# Changing a minibinder against a DUF4351 domain-containing protein

The surface that this binder covered was helical and mixed in character. Leucines offered oily footholds, while lysines, arginines and acidic residues supplied charge. It belonged to a DUF4351 domain-containing protein from a Pseudomonadota bacterium, of which the sequence below may be a single domain. All structures and binding outcomes described here were computed, not measured.

Target sequence: MTFAEKLEARGEARGEARGKAEGRIEGKIEGKAASLEKLIALKFGECPEATIQRLKNATDSELDHWLEQILTANSVETLFQ

Starting binder, 66 residues in three helices: SDEAFFDFLFAIKRGDTRGAEEVIREILRILFDLLYELGPDEPPRLHRRIDRAVDHLMAILRRLEA

The predicted pose of the binder on its target:
């Protein structure tokens, strides 16, 4: 399944008809932070408050880096190293 | 590789045997949300890792539903 097909399936599943490249920079960063918080909580349990604040203050580049790291990280400490 | 991502996320939920399919669906929802927010372009390594994780999880989900 291609990336475009996955995006289309997601839009159809939610019943929303959205363009493929409609992201706003602010919404994109907030979405990345929210997704990362959810993955941390799912993988390691509840997300610590210090970590939540760190994500709120993160740059787009930091969020991309940590999203890549959460996929393989063994601990919260490893994630931020 | 990409199996490490799945193994760690699935291991978190392995103590809840009735929830294995539910855990996988929850992970897929998060990954689909992330793919939508990233768009098709950047960063390419993250997109590829997420794509592979989605493919692996969907294959497992199909086996569980069979």

At the start, the binder's second helix laid Ile30 against target Ser35, Lys38 and Leu39, and Leu34 against target Lys32, Ser35 and Leu67. From the first helix, Phe8 and Ile12 reached target Lys43. From the third, Leu46 rested on target Asp64, Leu67 and Glu68. This design served as the first running best.

Candidate 1. The Glu37→Leu variant was predicted to bind more tightly than the starting design. In the binder's second helix, Glu37 had only grazed target Lys28, Gly31 and Lys32, whereas leucine settled against all three. Two lysines might seem to call for an acid, but their stems are hydrocarbon, and glycine leaves room beside them, so a nonpolar side chain probably fitted better. The binder shifted and gave up some contacts, including the salt bridge from its Asp51 to target Lys6. The change was carried forward.

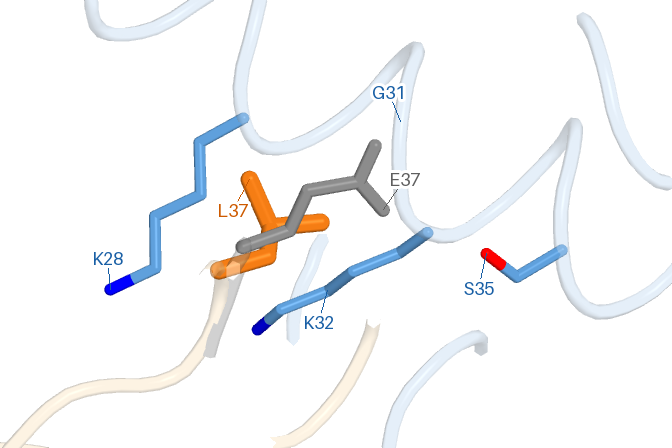
Glu37→Leu, with the old side chain in gray, the new one in orange, and target Lys28, Gly31, Lys32 and Ser35 in blue. Each close-up shows one of several predicted models, with close polar atoms joined by dashes; the discussion ignores those that don't recur across predictions.

Candidate 2. By the model's reckoning, Asp33→Asn + Glu42→Asp made a stronger binder than the running best. Binder position 33 had no lasting target contact just before or after the change. In the loop, Glu42 had formed a salt bridge with target Lys28; the shorter aspartate paired with both Lys28 and Lys32, although it remained near the like charges of target Asp60 and Asp64. The added pairing may have helped, but the binder also moved, and neither change was tested alone. Both were kept.

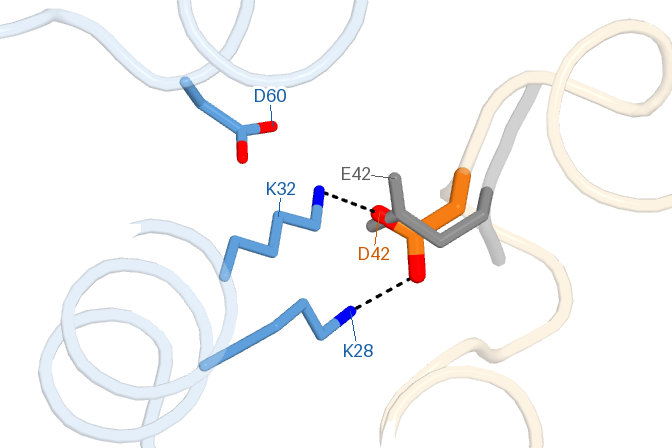
Glu42→Asp beside target Lys28, Lys32 and Asp60, with the old binder overlaid on the new pose.

Candidate 3. Asp16→Ser + Ile30→Val versus the running best: the predicted advantage went to the variant. Binder loop position 16 held no steady contact in either form. Valine, one carbon smaller than isoleucine, preserved the packing on target Ser35, Lys38 and Leu39, while binder Ile27 gained contact with target Leu42 and binder Leu31 with target Leu39. The smaller side chain may have let its neighbors approach, though the credit belongs to the pair. Both changes went forward.

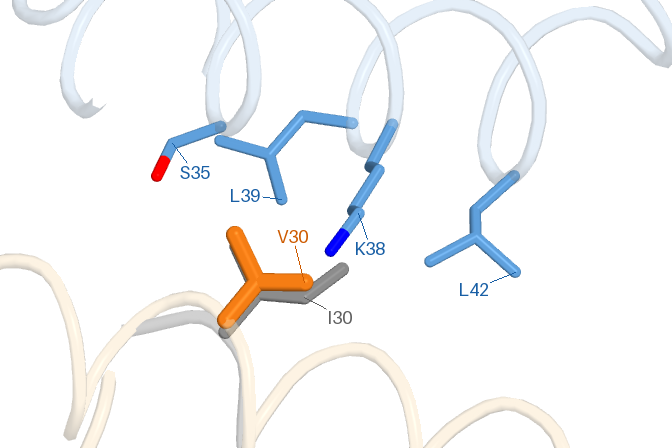
Ile30→Val with target Ser35, Lys38, Leu39 and Leu42.

Candidate 4. The Phe5→Ile + Gly15→Ala variant brought no gain and no loss in predicted binding. Both sites lay in the binder's first helix. Phe5 had leaned on target Lys43 and Leu71, contacts that isoleucine did not maintain, and position 15 engaged the target in neither form. Either the ring contributed little here, or alanine, which favors helices more than glycine does, offset its loss. The running best stayed as it was.

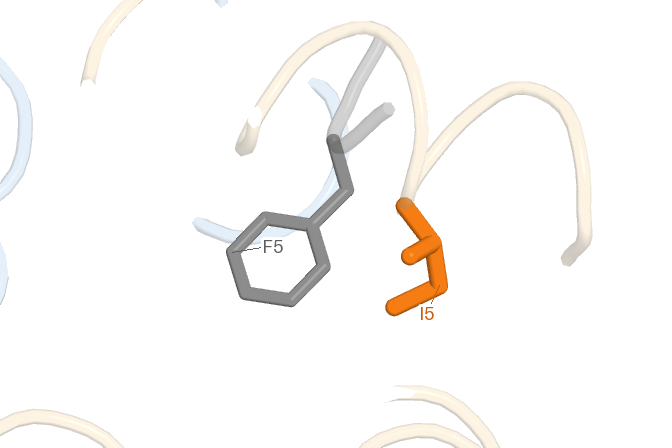
Phe5→Ile, with the old binder overlaid on the new pose and no target residue near enough to draw.

Candidate 5. The Gly15→Ala + Pro43→Asn variant was predicted to bind less tightly than the running best. Binder Ala15 again found no partner. In the loop, Pro43 had rested on target Asp64, and asparagine made a hydrogen bond to it instead. Meanwhile binder Arg49 lost both its packing on target Glu68 and its hydrogen bond to that residue's backbone, which may have outweighed the new bond. Neither change was kept.

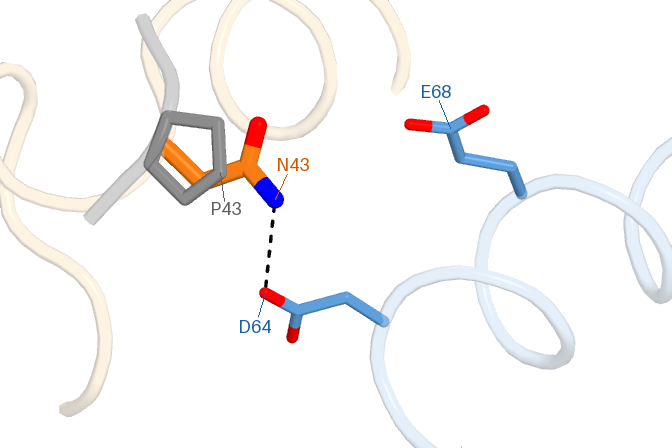
Pro43→Asn near target Asp64 and Glu68, with the old binder overlaid on the new pose.

Candidate 6. By the model's reckoning, Val23→Phe + Leu46→Phe made a far weaker binder. In the second helix, Phe23 packed against target Leu42, which valine had only brushed. In the third, Phe46 retained target Leu67 and Glu68 but lost Asp64. The binder shifted, and its Leu31 came away from target Leu39. One or both rings may have been too bulky for the earlier fit, and the pair was discarded.

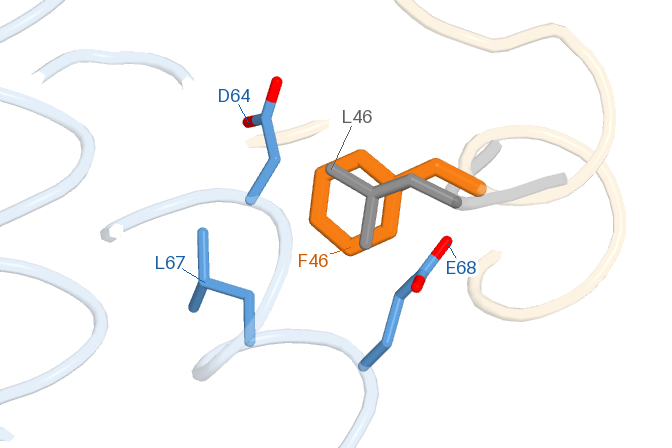
Leu46→Phe with target Asp64, Leu67 and Glu68.

Candidate 7. Phe10→Ala + Leu31→Tyr + Leu38→Val + Pro43→Asn versus the running best: computed binding favored the variant. On the second helix, Tyr31 kept leucine's contact with target Leu39 and extended to Leu71, plausibly covering more oily surface. Binder position 10 had no steady contact, and loop position 38 touched the target only lightly, before and after. Asn43 again hydrogen-bonded to target Asp64, and this time binder Arg49 gained a salt bridge with target Glu68. Asn43 had now appeared in both a loss and a gain, so its own worth remained unclear. All four changes were kept.

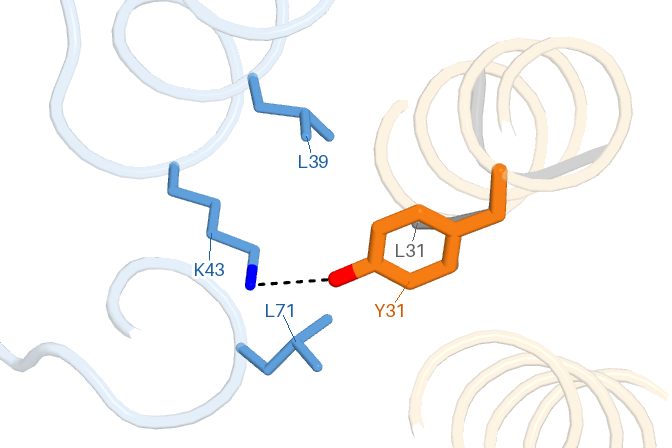
Leu31→Tyr with target Leu39, Lys43 and Leu71, the old binder overlaid on the new pose.

Candidate 8. The Tyr31→Glu + Phe32→Gln + Leu34→Phe + Glu65→Val variant was one to drop, with far worse predicted binding. Binder Glu31 scarcely reached target Leu39 and lost Leu71, while Gln32 gave up the ring's packing on target Leu7, Gly11 and Arg14. Near the binder's end, Val65 lost a hydrogen bond to target Thr2. Phe34 touched more of the target than leucine had, but in a shifted pose. Replacing two packed rings with polar groups was one plausible cost, and crowding at position 34 another.

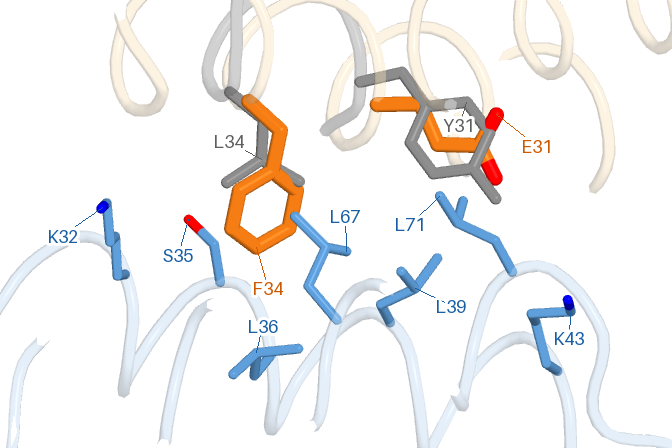
Leu34→Phe and Tyr31→Glu among target Lys32, Ser35, Leu36, Leu39, Lys43, Leu67 and Leu71.

Candidate 9. The Tyr36→Phe + Leu46→Tyr variant was expected to bind far less tightly than the running best. As the binder moved, its second-helix ring at position 36 traded target Ala17 for Arg10. Tyr46 kept target Leu67 and Glu68 but lost Asp64, just as phenylalanine had. The repetition suggested that an aromatic ring suited position 46 poorly, although neither ring was tried alone. Both changes were set aside.

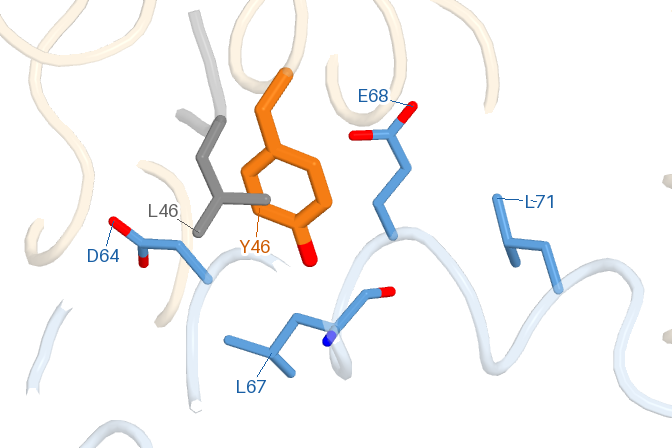
Leu46→Tyr with target Asp64, Leu67, Glu68 and Leu71.

Candidate 10. By the model's reckoning, Ile27→Ala made a weaker binder than the running best. From the second helix, isoleucine had lain against target Leu42, which alanine's lone methyl group hardly reached. The binder shifted, bringing its Phe5 onto target Leu71 and its Phe8 onto target Lys43, but breaking the salt bridge from its Asp55 to target Arg14. Lost nonpolar packing was a likely contributor, and Ile27 stayed.

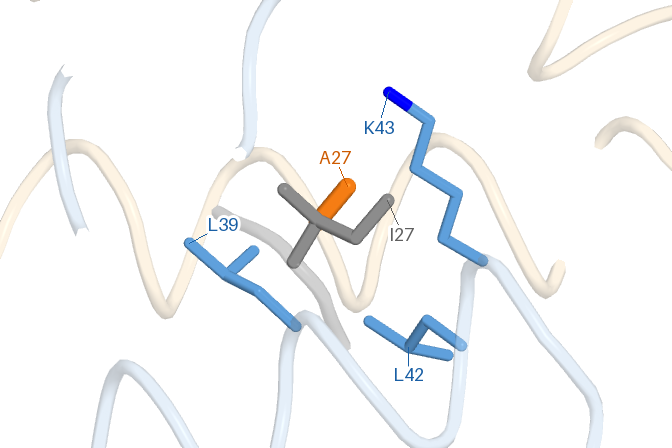
Ile27→Ala with target Leu39, Leu42 and Lys43.

Candidate 11. Leu34→Phe versus the running best: a large predicted advantage to the running best. Binder Leu34 had sat against target Ser35 and Leu67. With phenylalanine there, the binder could not be placed reliably, so no new contacts could be read. This change stood alone, and was therefore enough to spoil the prediction, perhaps because a broad, rigid ring overfilled a leucine-sized space. Leucine was retained.

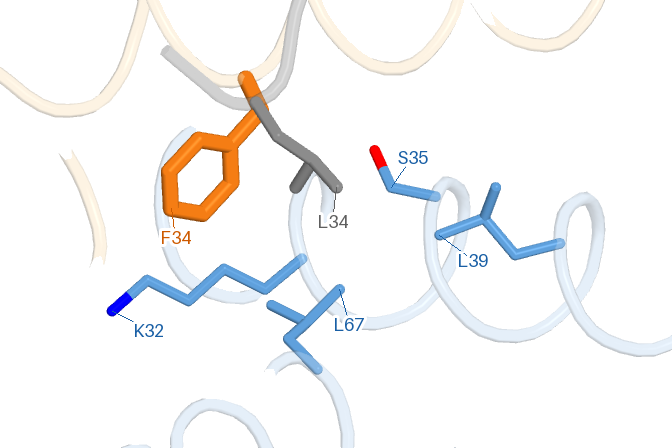
Leu34→Phe with target Lys32, Ser35, Leu39 and Leu67.

Candidate 12. The Glu26→Gln + Leu34→Phe + Arg62→Met + Glu65→Phe variant was dropped, its modelled binding far worse. In the second helix, neutral Gln26 still touched target Leu42 but lost the salt bridge to Lys38. In the third, Met62 lost the salt bridge to target Glu8, and Phe65 the hydrogen bond to target Thr2. Binder Phe34 added contacts with target Lys32 and Leu36, a reminder that touching more residues need not mean fitting better. The ring, the lost polar pairings or both could have been responsible.

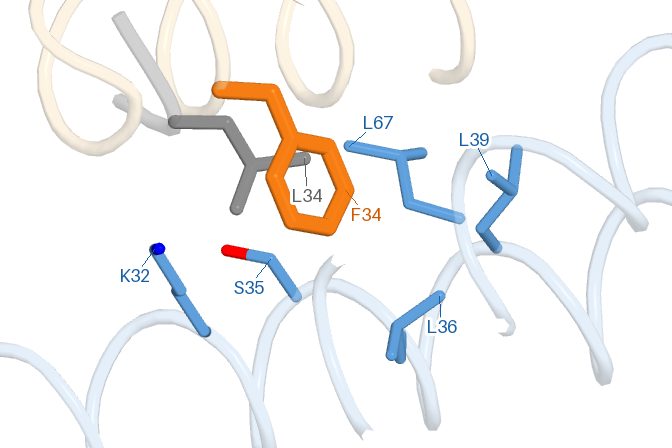
Leu34→Phe with target Lys32, Ser35, Leu36, Leu39 and Leu67.

Candidate 13. The Leu34→Phe + Tyr36→Phe + Leu46→Met + Glu65→Tyr variant was predicted to bind far less tightly. All four original side chains had contacted the target, but no trustworthy arrangement emerged for their replacements. Since Phe34 alone had produced the same result, this candidate said little about the other three changes. None was kept.

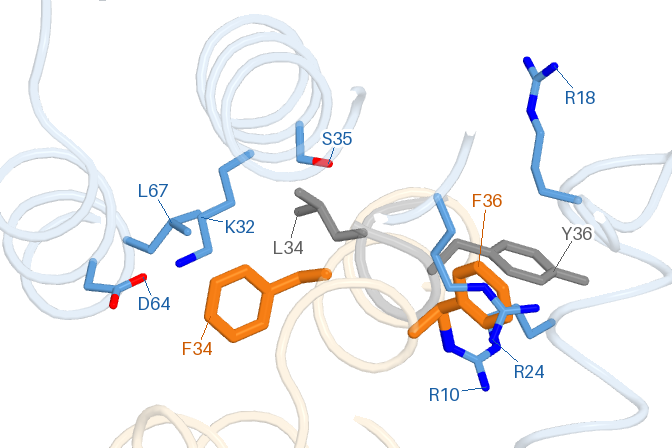
Tyr36→Phe and Leu34→Phe with target Arg10, Arg18, Arg24, Lys32, Ser35, Asp64 and Leu67.

Candidate 14. By the model's reckoning, Tyr36→Glu + Leu37→Ser made a far weaker binder. Binder Glu36 exchanged packing on target Ala17 for a salt bridge with Arg18, but also approached the like charge of target Glu22. Small, polar Ser37 let go of target Lys28, Gly31 and Lys32 and merely skimmed Glu30. This undid the packing gained in the first candidate, and new salt bridges apparently could not compensate. The running best stood.

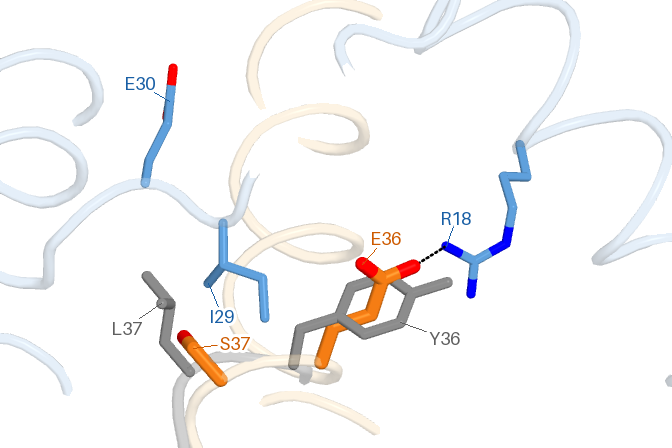
Leu37→Ser and Tyr36→Glu near target Arg18, Ile29 and Glu30, with the old binder overlaid on the new pose.

Candidate 15. Tyr31→Leu + Leu34→Ala + Tyr36→Phe + Leu37→Arg versus the running best: the prediction favored the running best by a wide margin. The binder's placement was too uncertain for contacts to explain why. On chemical grounds, Ala34 might have left a gap against target Ser35 and Leu67, and Arg37 would have brought positive charge toward target Lys28 and Lys32. All four second-helix changes were discarded.

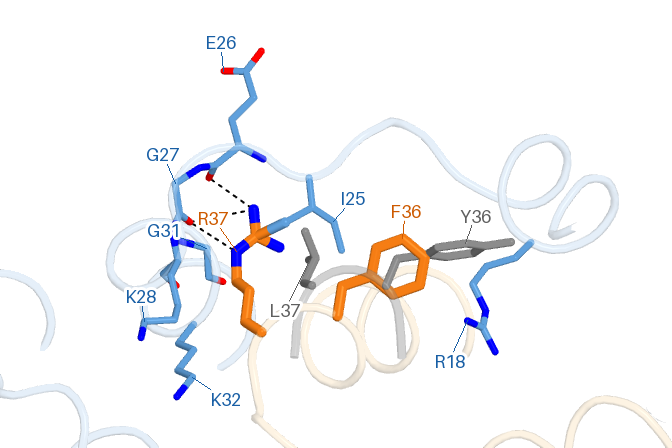
Leu37→Arg and Tyr36→Phe with target Arg18, Ile25, Glu26, Gly27, Lys28, Gly31 and Lys32.

Candidate 16. The Leu35→Ser variant was a keeper, predicted to bind better than the running best. Binder Leu35, in the second helix, had pressed on target Arg14, while serine held no steady contact. The binder resettled, and its Phe8 gained packing on target Leu39, Lys43 and Ile70. In exchange, binder Ile27, Tyr31 and Pro40 left target Leu42, Leu71 and Arg18, respectively. Giving up a local contact seems to have allowed a better overall fit.

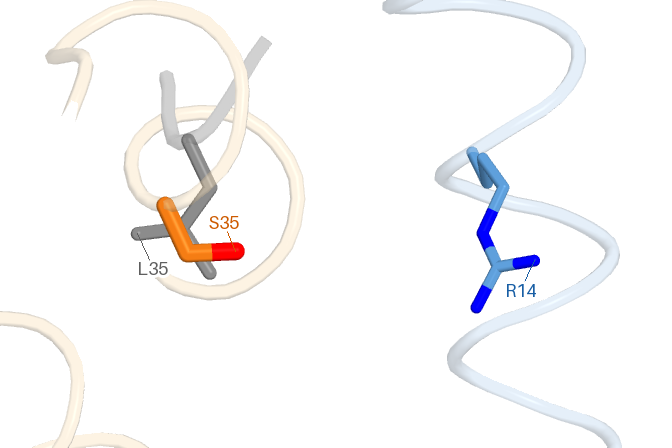
Leu35→Ser beside target Arg14.

Candidate 16 was the overall best, predicted to bind far better than the start and with a confidently modelled interface. It carried Phe10→Ala + Asp16→Ser + Ile30→Val + Leu31→Tyr + Asp33→Asn + Leu35→Ser + Glu37→Leu + Leu38→Val + Glu42→Asp + Pro43→Asn.

Final binder: SDEAFFDFLAAIKRGSTRGAEEVIREILRVYFNLSYLVGPDDNPRLHRRIDRAVDHLMAILRRLEA

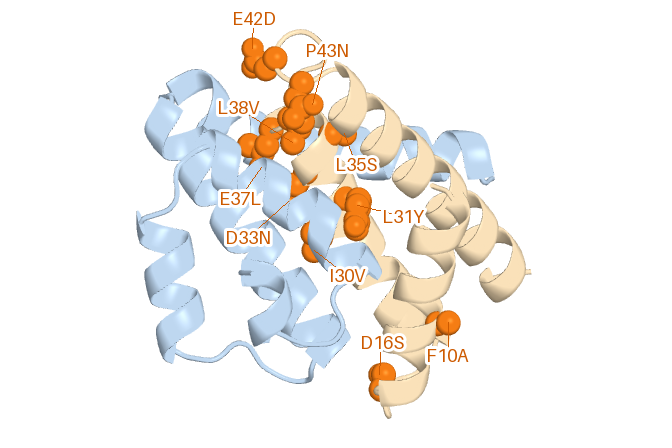
The whole final complex, with the target in pale blue, the binder in pale orange and side chains that differ from the start as orange spheres.

For this target, the predictions favor a second helix with a nonpolar face of well-matched size. The clearest evidence, from single changes, supports binder Leu37 against target Lys28, Gly31 and Lys32, and leucine over phenylalanine at binder position 34, against target Ser35 and Leu67. Single changes also favor serine over leucine at binder position 35, and isoleucine over alanine at 27, although Ile27 no longer packed on target Leu42 in the final pose. Binder Phe8, Ile12, Val30 and Tyr31 covered the patch around target Leu39 and Leu42, while the rings of Phe32 and Tyr36 lay along the target helix bearing Arg10.

Polar residues completed the modelled interface, with less direct support: binder Asp42 paired with target Lys28, Asn43 with target Asp64, and Arg49 with target Glu68. Judging only from combined changes, the predictions discourage aromatic rings in place of binder Leu46, polar or acidic replacements for the rings at 31, 32 and 36, and serine or arginine at 37. They favor side chains that fit the available space over larger ones that merely touch more of the target.